Nanobody replacements against a Streptococcus suis phage protein

Target, a phage protein from Streptococcus suis, or possibly one domain of it: MKVLLYIVNALRRLNDRFEAKIEARNQYFKEVMKEFGELYDRGRAGELKLPENTLTKFAKTRNIKQVEKLNHQIKEMNGL

Starting nanobody: EVQLVESGGGLVQAGGSLRLSCVASGISISSNQLAWYRQPPGNERDWVATIFGWFIVEADSVKGRFTVSRDNAKNTLYLQMNSLEPEDTATYYCWDFQYEIWGQGTLVTVSS

Structure prediction before any mutation:
């Protein structure tokens, strides 16, 4: 086996591991964001209580952990 | 690599209009949550507006004067600023929520 082919295959394996980590992080972000959307829609439909200024609080978040915290606050308020 | 590049800033007279652009690369703007922030000289970075899906939420201070839109074909987010006031003077930044990255900013100066 040529040394170049071994190196190319090793770089592909490393790239695949980085891509898997990126995809997992992206999936986590999507799940947290989807949950907020569902909770907010239920709140607007009158099925849940929402904190004051919920949509503005969401719109001002700078990271996914802050959205997750907001989701937990909404769920706790409603016994979920 | 995910990048955001703002442009369209400049000097404009009070009452004037300006359109800012944020060109994204490495991501699709249509599926992401994006925001505009601004940092007035010597002050903290303030939230201006956020777009997610079909929803837009704007700060009270810019509501009715600023409009957020996107062009999926150009992968570009826009901020149309009308009825500009000297208090709107700031460096404007585009923010991508998913990757937690800022653009380099574009300076808007509104003269009285």
């Amino acid at each position: 086996m040529k040394v170049l082919l071994y190196i190319v295959n090793a770089l592909r394996r490393l790239n695949d591991r980085f891509e898997a980590k990126i995809e997992a992080r992206n999936q986590y972000f999507k799940e947290v964001m989807k949950e907020f959307g569902e909770l907010y829609d239920r709140g607007r439909a009158g099925e849940l209580k929402l904190p004051e200024n919920t949509l503005t609080k969401f719109a001002k978040t700078r990271n996914i952990k802050q959205v997750e915290k907001l989701n937990h606050q909404i769920k706790e308020m409603n016994g979920l | 690599e995910v990048q955001l590049v703002e442009s369209g800033g400049g000097l404009v007279q009070a009452g004037g209009s300006l359109r800012l652009s944020c060109v994204a690369s490495g991501i699709s703007i249509s599926s992401n949550q994006l925001a505009w922030y601004r940092q007035p000289p010597g002050n903290e970075r303030d939230w201006v507006a956020t777009i997610f899906g079909w929803f837009i939420v704007e700060a009270d201070s810019v509501k009715g004067r600023f409009t957020v839109s996107r062009d999926n074909a150009k992968n570009t987010l826009y901020l149309q600023m009308n009825s500009l006031e000297p208090e709107d003077t700031a460096t404007y930044y585009c923010w991508d929520f998913q990757y937690e990255i800022w653009g380099q900013g574009t300076l808007v100066t509104v003269s009285s």

In the starting complex, the nanobody gathered around the target's L55 to V67 stretch. Binder F52 and V57 lay against target L55, binder W47 and T50 hydrogen-bonded to the backbone of target A59, and binder Y37, W95 and W102 met target R62. CDR1 and CDR3 also reached the target helix bearing R25, F29 and M33.

Structures and outcomes were computed, not measured, so every verdict on binding is a prediction. Numbering runs sequentially along each chain and follows no antibody scheme.

1. F52Y with Q98N scored below the starting design, which remained the working design. Binder F52 in CDR2 had rested on target L55 and F58, while Q98 in CDR3 had hydrogen-bonded to target N26 and, through its backbone, R25. Tyrosine adds a hydroxyl near a nonpolar patch and asparagine shortens the amide's reach. Either might have hurt, but the variant could not be placed reliably.

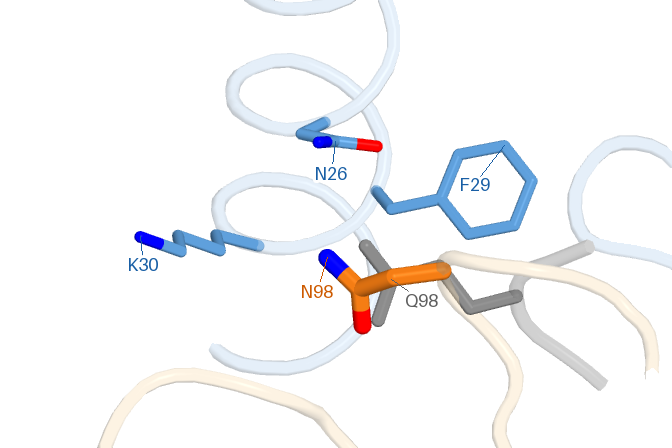
Q98N is shown near target N26, F29 and K30, with the old side chain gray, the new one orange and target residues blue. Each close-up shows one of several predicted models, with close polar atoms joined by dashes; some don't hold up in repeat predictions, and the text doesn't count them.

2. Q33E and F97H together scored below the working design. Binder Q33 in CDR1 had touched target M33 and F58, and F97 in CDR3 had spread across target M33, T61 to I64, and V67. The new arrangement was uncertain, though a charge and a smaller, more polar ring plausibly suited those hydrophobic side chains poorly.

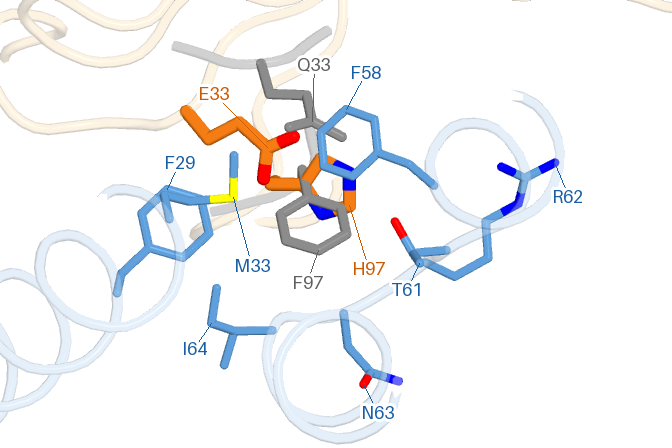
F97H and Q33E appear with target M33, F58 and T61 to I64.

3. The combination of Q33F, F97Y and Q98N scored below the working design. Phenylalanine seems compatible with target M33 and F58, but the added hydroxyl at binder 97 may have been awkward near target I64 and V67, and the shorter amide may have missed target N26. No dependable model emerged to separate these possibilities.

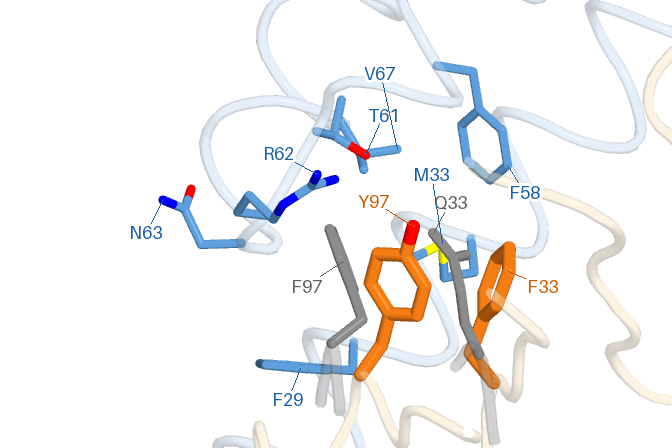
F97Y and Q33F are drawn beside target F29, M33, F58, R62 and V67.

4. Pairing Q33E with Q98V gave a design that scored below the working design. Valine cannot make a side-chain hydrogen bond to target N26 as glutamine had, and glutamate again brought charge to a position facing target M33 and F58. With the binding geometry unresolved, both explanations remained inferences.

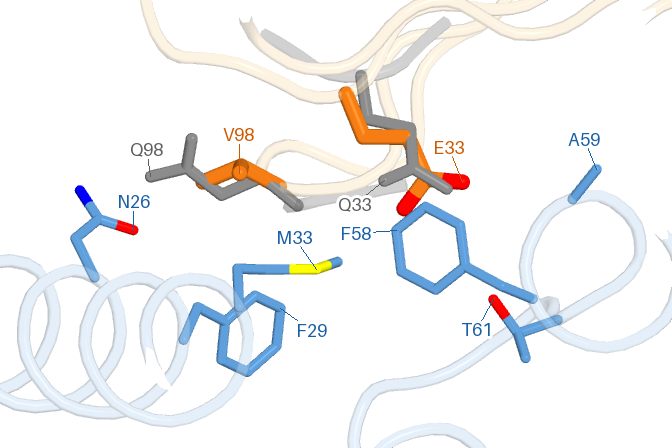
Q98V and Q33E are seen with target N26, F29, M33 and F58.

5. T50V plus F52V, both in CDR2, scored below the working design. Valine resembles threonine in shape but lacks the hydroxyl for bonding to the backbone of target A59. At binder 52, it offers target L55 and F58 less surface than a ring does. Either loss could have mattered, although the new contacts could not be established.

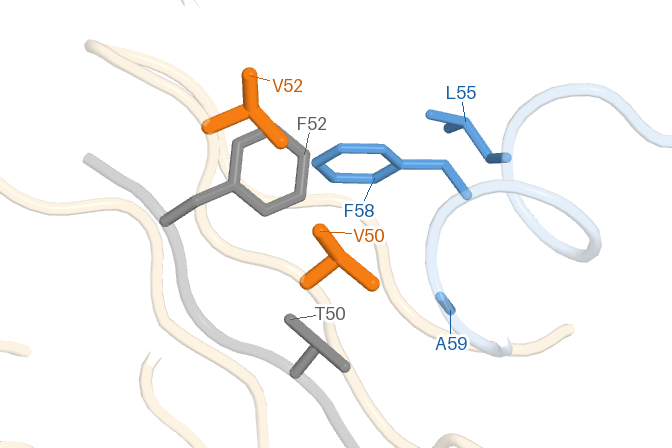
T50V and F52V are shown against target L55, F58 and A59.

6. With Q33F and V57A, the nanobody scored below the working design. Binder V57 in CDR2 had leaned on target L55 and A59, so the pair trimmed one nonpolar side chain while enlarging the residue facing target M33 and F58. The modelled complex was too uncertain to explain the result.

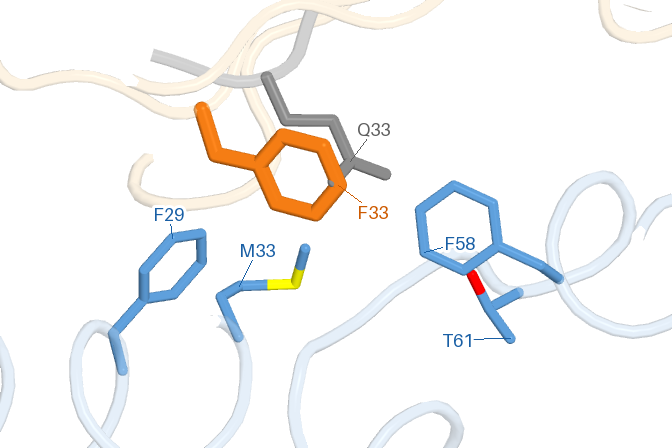
Q33F appears among target F29, M33, F58 and T61.

7. The replacements T50N and F52Q scored below the working design. Asparagine can donate a hydrogen bond, but perhaps not with the geometry threonine had used at target A59. Glutamine removed the aromatic face that had covered target L55 and F58. No trustworthy placement was available to check either idea.

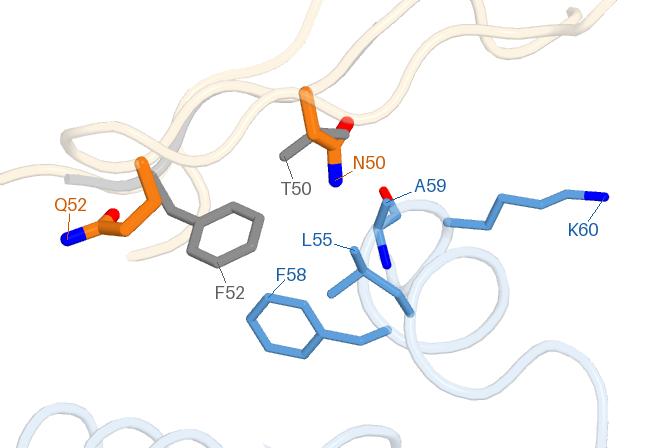
F52Q and T50N, overlaid on the earlier pose, are drawn with target L55, F58, A59 and K60.

8. In CDR3, W95N with Y99S scored below the working design. Binder W95 had lain against target R62, whereas Y99 had only grazed target R25 and N26. An indole ring is a good partner for arginine, making its removal the likelier cost, but the replacements were not separated and the variant's position was unclear.

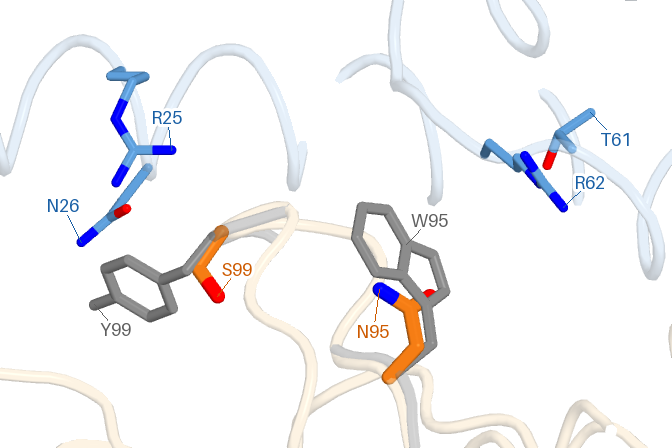
W95N and Y99S, overlaid on the earlier pose, appear with target R25, N26, T61 and R62.

9. Q33F with W54S scored above the working design, and both were carried forward. Binder F33 kept glutamine's contacts with target M33 and F58 and added A59, a nonpolar setting suited to a phenyl ring. Binder 54 in CDR2 made no lasting contact before or after. Because Q33F had also appeared in trials 3 and 6, either its value depended on its partners or W54S helped in a way the contacts did not reveal.

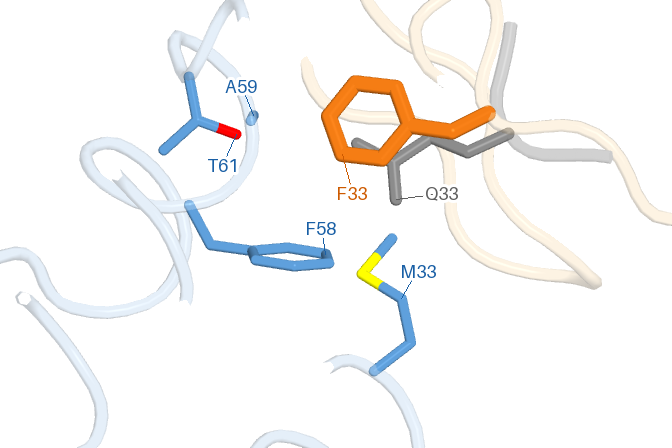
Q33F is shown beside target M33, F58, A59 and T61.

10. Adding G53R and V57A produced a variant that scored far above the working design and took its place. Where glycine in CDR2 had made no steady contact, binder R53 reached target G37 and formed a salt bridge with D41. Binder A57 retained target L55 but released A59. Elsewhere, binder F55 gained target F36 and G37, and binder W47 recovered its bond to the target A59 backbone. The new charge pair is an attractive explanation, although G53R was never tried alone.

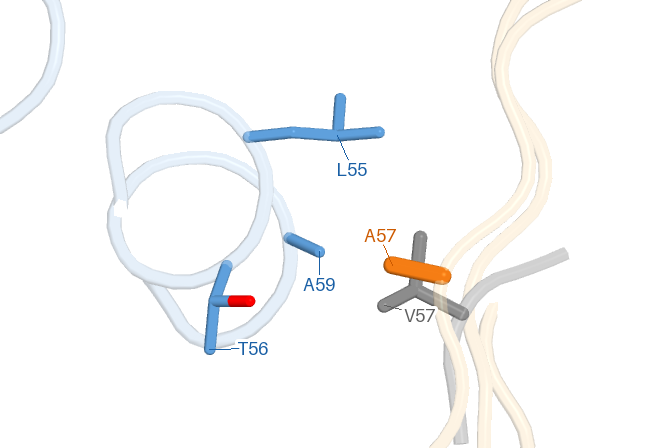
V57A is drawn with target L55, T56 and A59.

11. F55V, W95H and F97Y scored far below the working design. Binder F55 in CDR2 had covered target F36, G37, Y40, D41, R44 and L55, a span valine could hardly match. The other replacements shrank the ring against target R62 and added a hydroxyl near target I64 and V67. Several packing sites probably suffered at once, but no reliable complex was obtained.

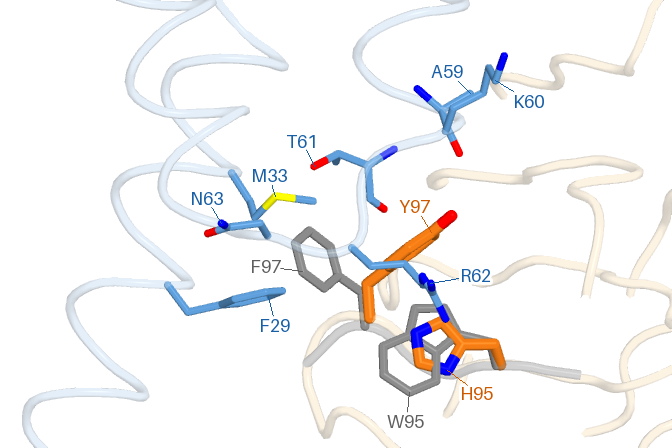
F97Y and W95H, overlaid on the earlier pose, appear with target F29, M33 and A59 to N63.

12. A variant carrying F52Y and F97H scored far below the working design. Binder Y52 touched target M33 and F58, just as F52 did by this stage. Binder H97 made hydrogen bonds to target T61 and N63 but gave up F29, M33, I64 and V67. The contact of binder W95 with target R62 and the bond from binder W47 to target A59 also disappeared. The new polar bonds apparently did not repay the lost hydrophobic packing.

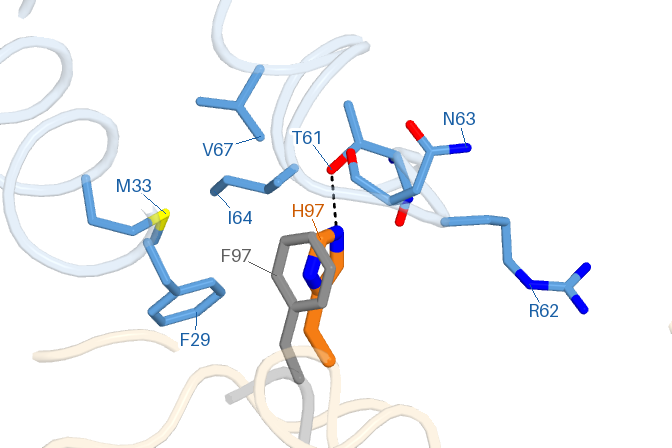
F97H is seen with target F29, M33, T61, N63, I64 and V67.

13. Together, F33I, F55A and F97L scored far below the working design. Binder I33 exchanged target A59 for F29. Of its predecessor's broad patch, binder A55 kept only target L55, and binder L97 lost target M33, T61, I64 and V67. The smaller aliphatic groups probably covered too little surface, despite gains elsewhere such as a bond from binder Q98 to target N26.

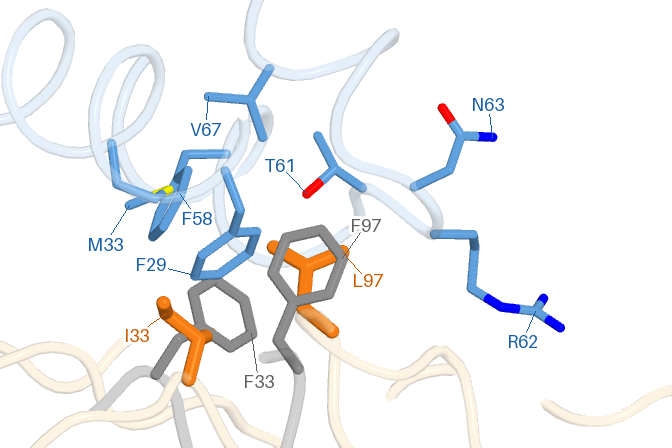
F97L and F33I are shown near target F29, M33, F58, R62 and N63.

14. F52Y, F55S and Q98N scored above the working design, and all were kept. The nanobody shifted: binder Y52 left target M33 and F58 to lie against Y40 and hydrogen-bond to D41. Binder S55 traded broad packing for hydrogen bonds to target Y40 and R44, while binder N98 lost the backbone bond to target R25 and only brushed F29 and M33. Binder F33 left target A59 and gained F36, G37 and L55, ground that binder F55 had covered. Binder Y37 parted from target R62, and binder W47 lost its bond to target A59. F52Y and Q98N had scored below in trial 1, so their value seemed to depend on context, perhaps on serine making room for the shift.

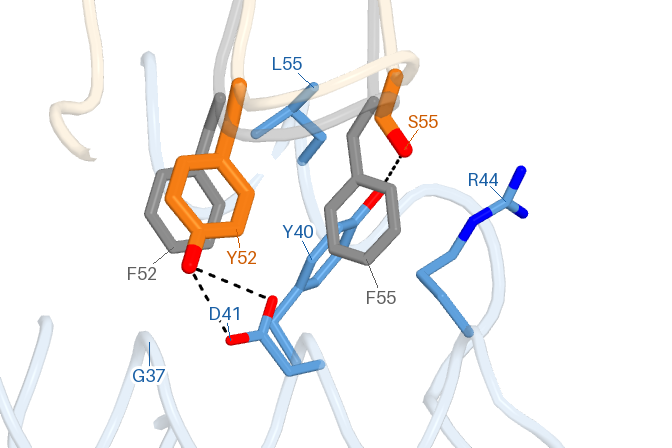
F55S and F52Y appear with target G37, Y40, D41, R44 and L55, with the old binder overlaid on the new pose.

15. S55R, F97M and N98D scored far below the working design. Binder R55 formed a salt bridge with target D41 but lacked serine's bonds to Y40 and R44. Binder 97 moved from target F58 and A59 to F29, M33, R62 and N63, and binder D98 met target F29. As the pose changed, binder F33 lost target F36, G37 and L55. Bulk at binder 55 may have displaced the loop at a cost the salt bridge could not offset.

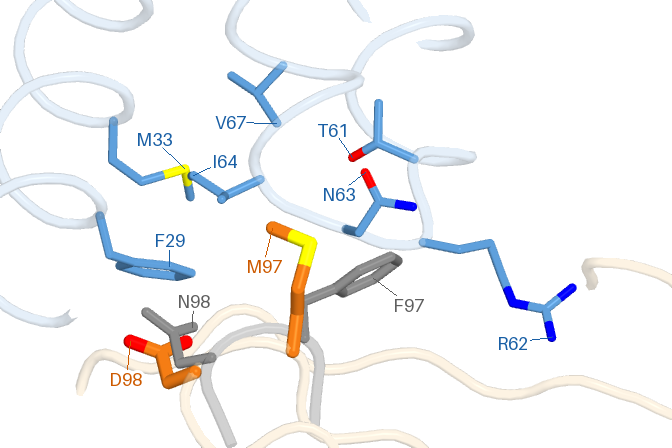
F97M and N98D appear with target F29, M33, R62 and N63, with the old binder overlaid on the new pose.

16. With S55I and I56Y, the design scored far below the working design. Binder I55 rested on target Y40 and F58, with no hydroxyl to bond to Y40 or R44. Binder 56 only skimmed target L55 in either form, which suggests that position 55 mattered more. The nanobody moved, and although binder W47 and T50 bonded to the target A59 backbone, binder F33 again lost target F36, G37 and L55.

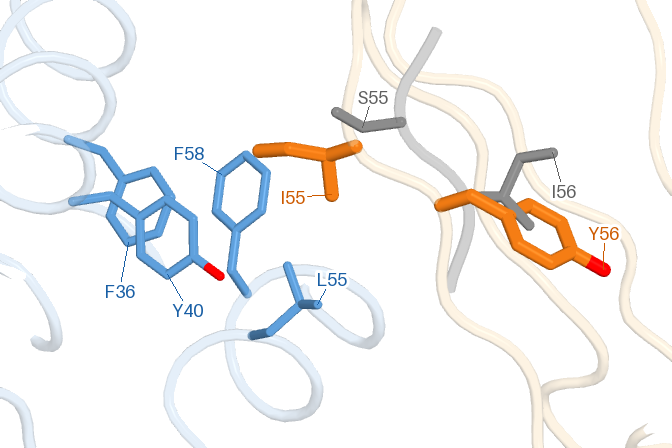
S55I and I56Y are drawn with target F36, Y40, L55 and F58, with the old binder overlaid on the new pose.

17. The set S55G, F97K and E100N scored far below the working design. Glycine lost the hydrogen bonds to target Y40 and R44, so smallness alone may not suffice at binder 55. Binder K97 bonded to target F58 and T61 but brought charge beside target M33. In CDR3, binder N100 surrendered glutamate's salt bridge with target R25 and its contact with F29. Binder F33 also slipped off target M33, F36 and G37, leaving several plausible causes.

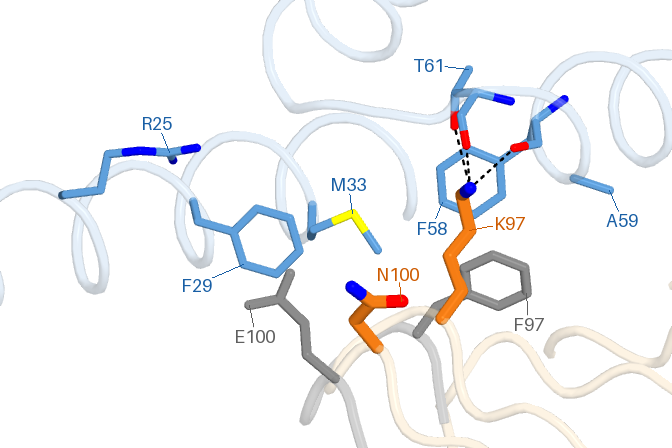
F97K and E100N are shown with target R25, F29, M33, F58 and T61.

The best design came from trial 14 and scored far above the start, with a confidently predicted interface. It carried Q33F, F52Y, G53R, W54S, F55S, V57A and Q98N.

Final nanobody: EVQLVESGGGLVQAGGSLRLSCVASGISISSNFLAWYRQPPGNERDWVATIYRSSIAEADSVKGRFTVSRDNAKNTLYLQMNSLEPEDTATYYCWDFNYEIWGQGTLVTVSS

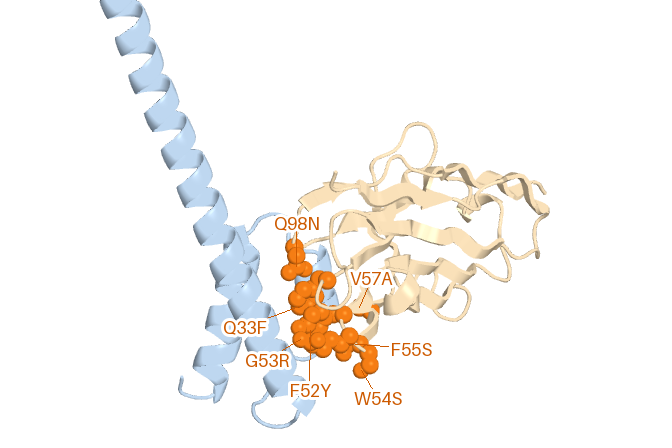
The whole final complex shows the target in pale blue and the binder in pale orange, with side chains that differ from the start as orange spheres.

The predictions favored a hydrophobic center with polar partners at its edges. Phenylalanine at binder 33 occupied that center, against target M33, F36, G37, L55 and F58. Around it, aromatic W47 and F97 and compact T50 and A57 of the binder covered the target helix from L55 to K60.

At one edge, the favored design met target D41 with arginine at binder 53 and tyrosine at 52, and met target Y40 and R44 with a small hydroxyl side chain at binder 55. At the other, glutamate at binder 100 paired with target R25. Binder 54 and 98 made little or no direct contact. Since replacements always came in groups, the evidence supports this combination more firmly than any one member.

The predictions disfavored every variant that replaced binder F97, as well as those with glutamate at 33 or with replacements at 50 or 95. Once binder S55 was in place, variants with arginine, isoleucine or glycine there all scored far below it. New hydrogen bonds or salt bridges did not improve predicted binding when they came with lost packing around binder 33 or 97 and the loss of established polar bonds.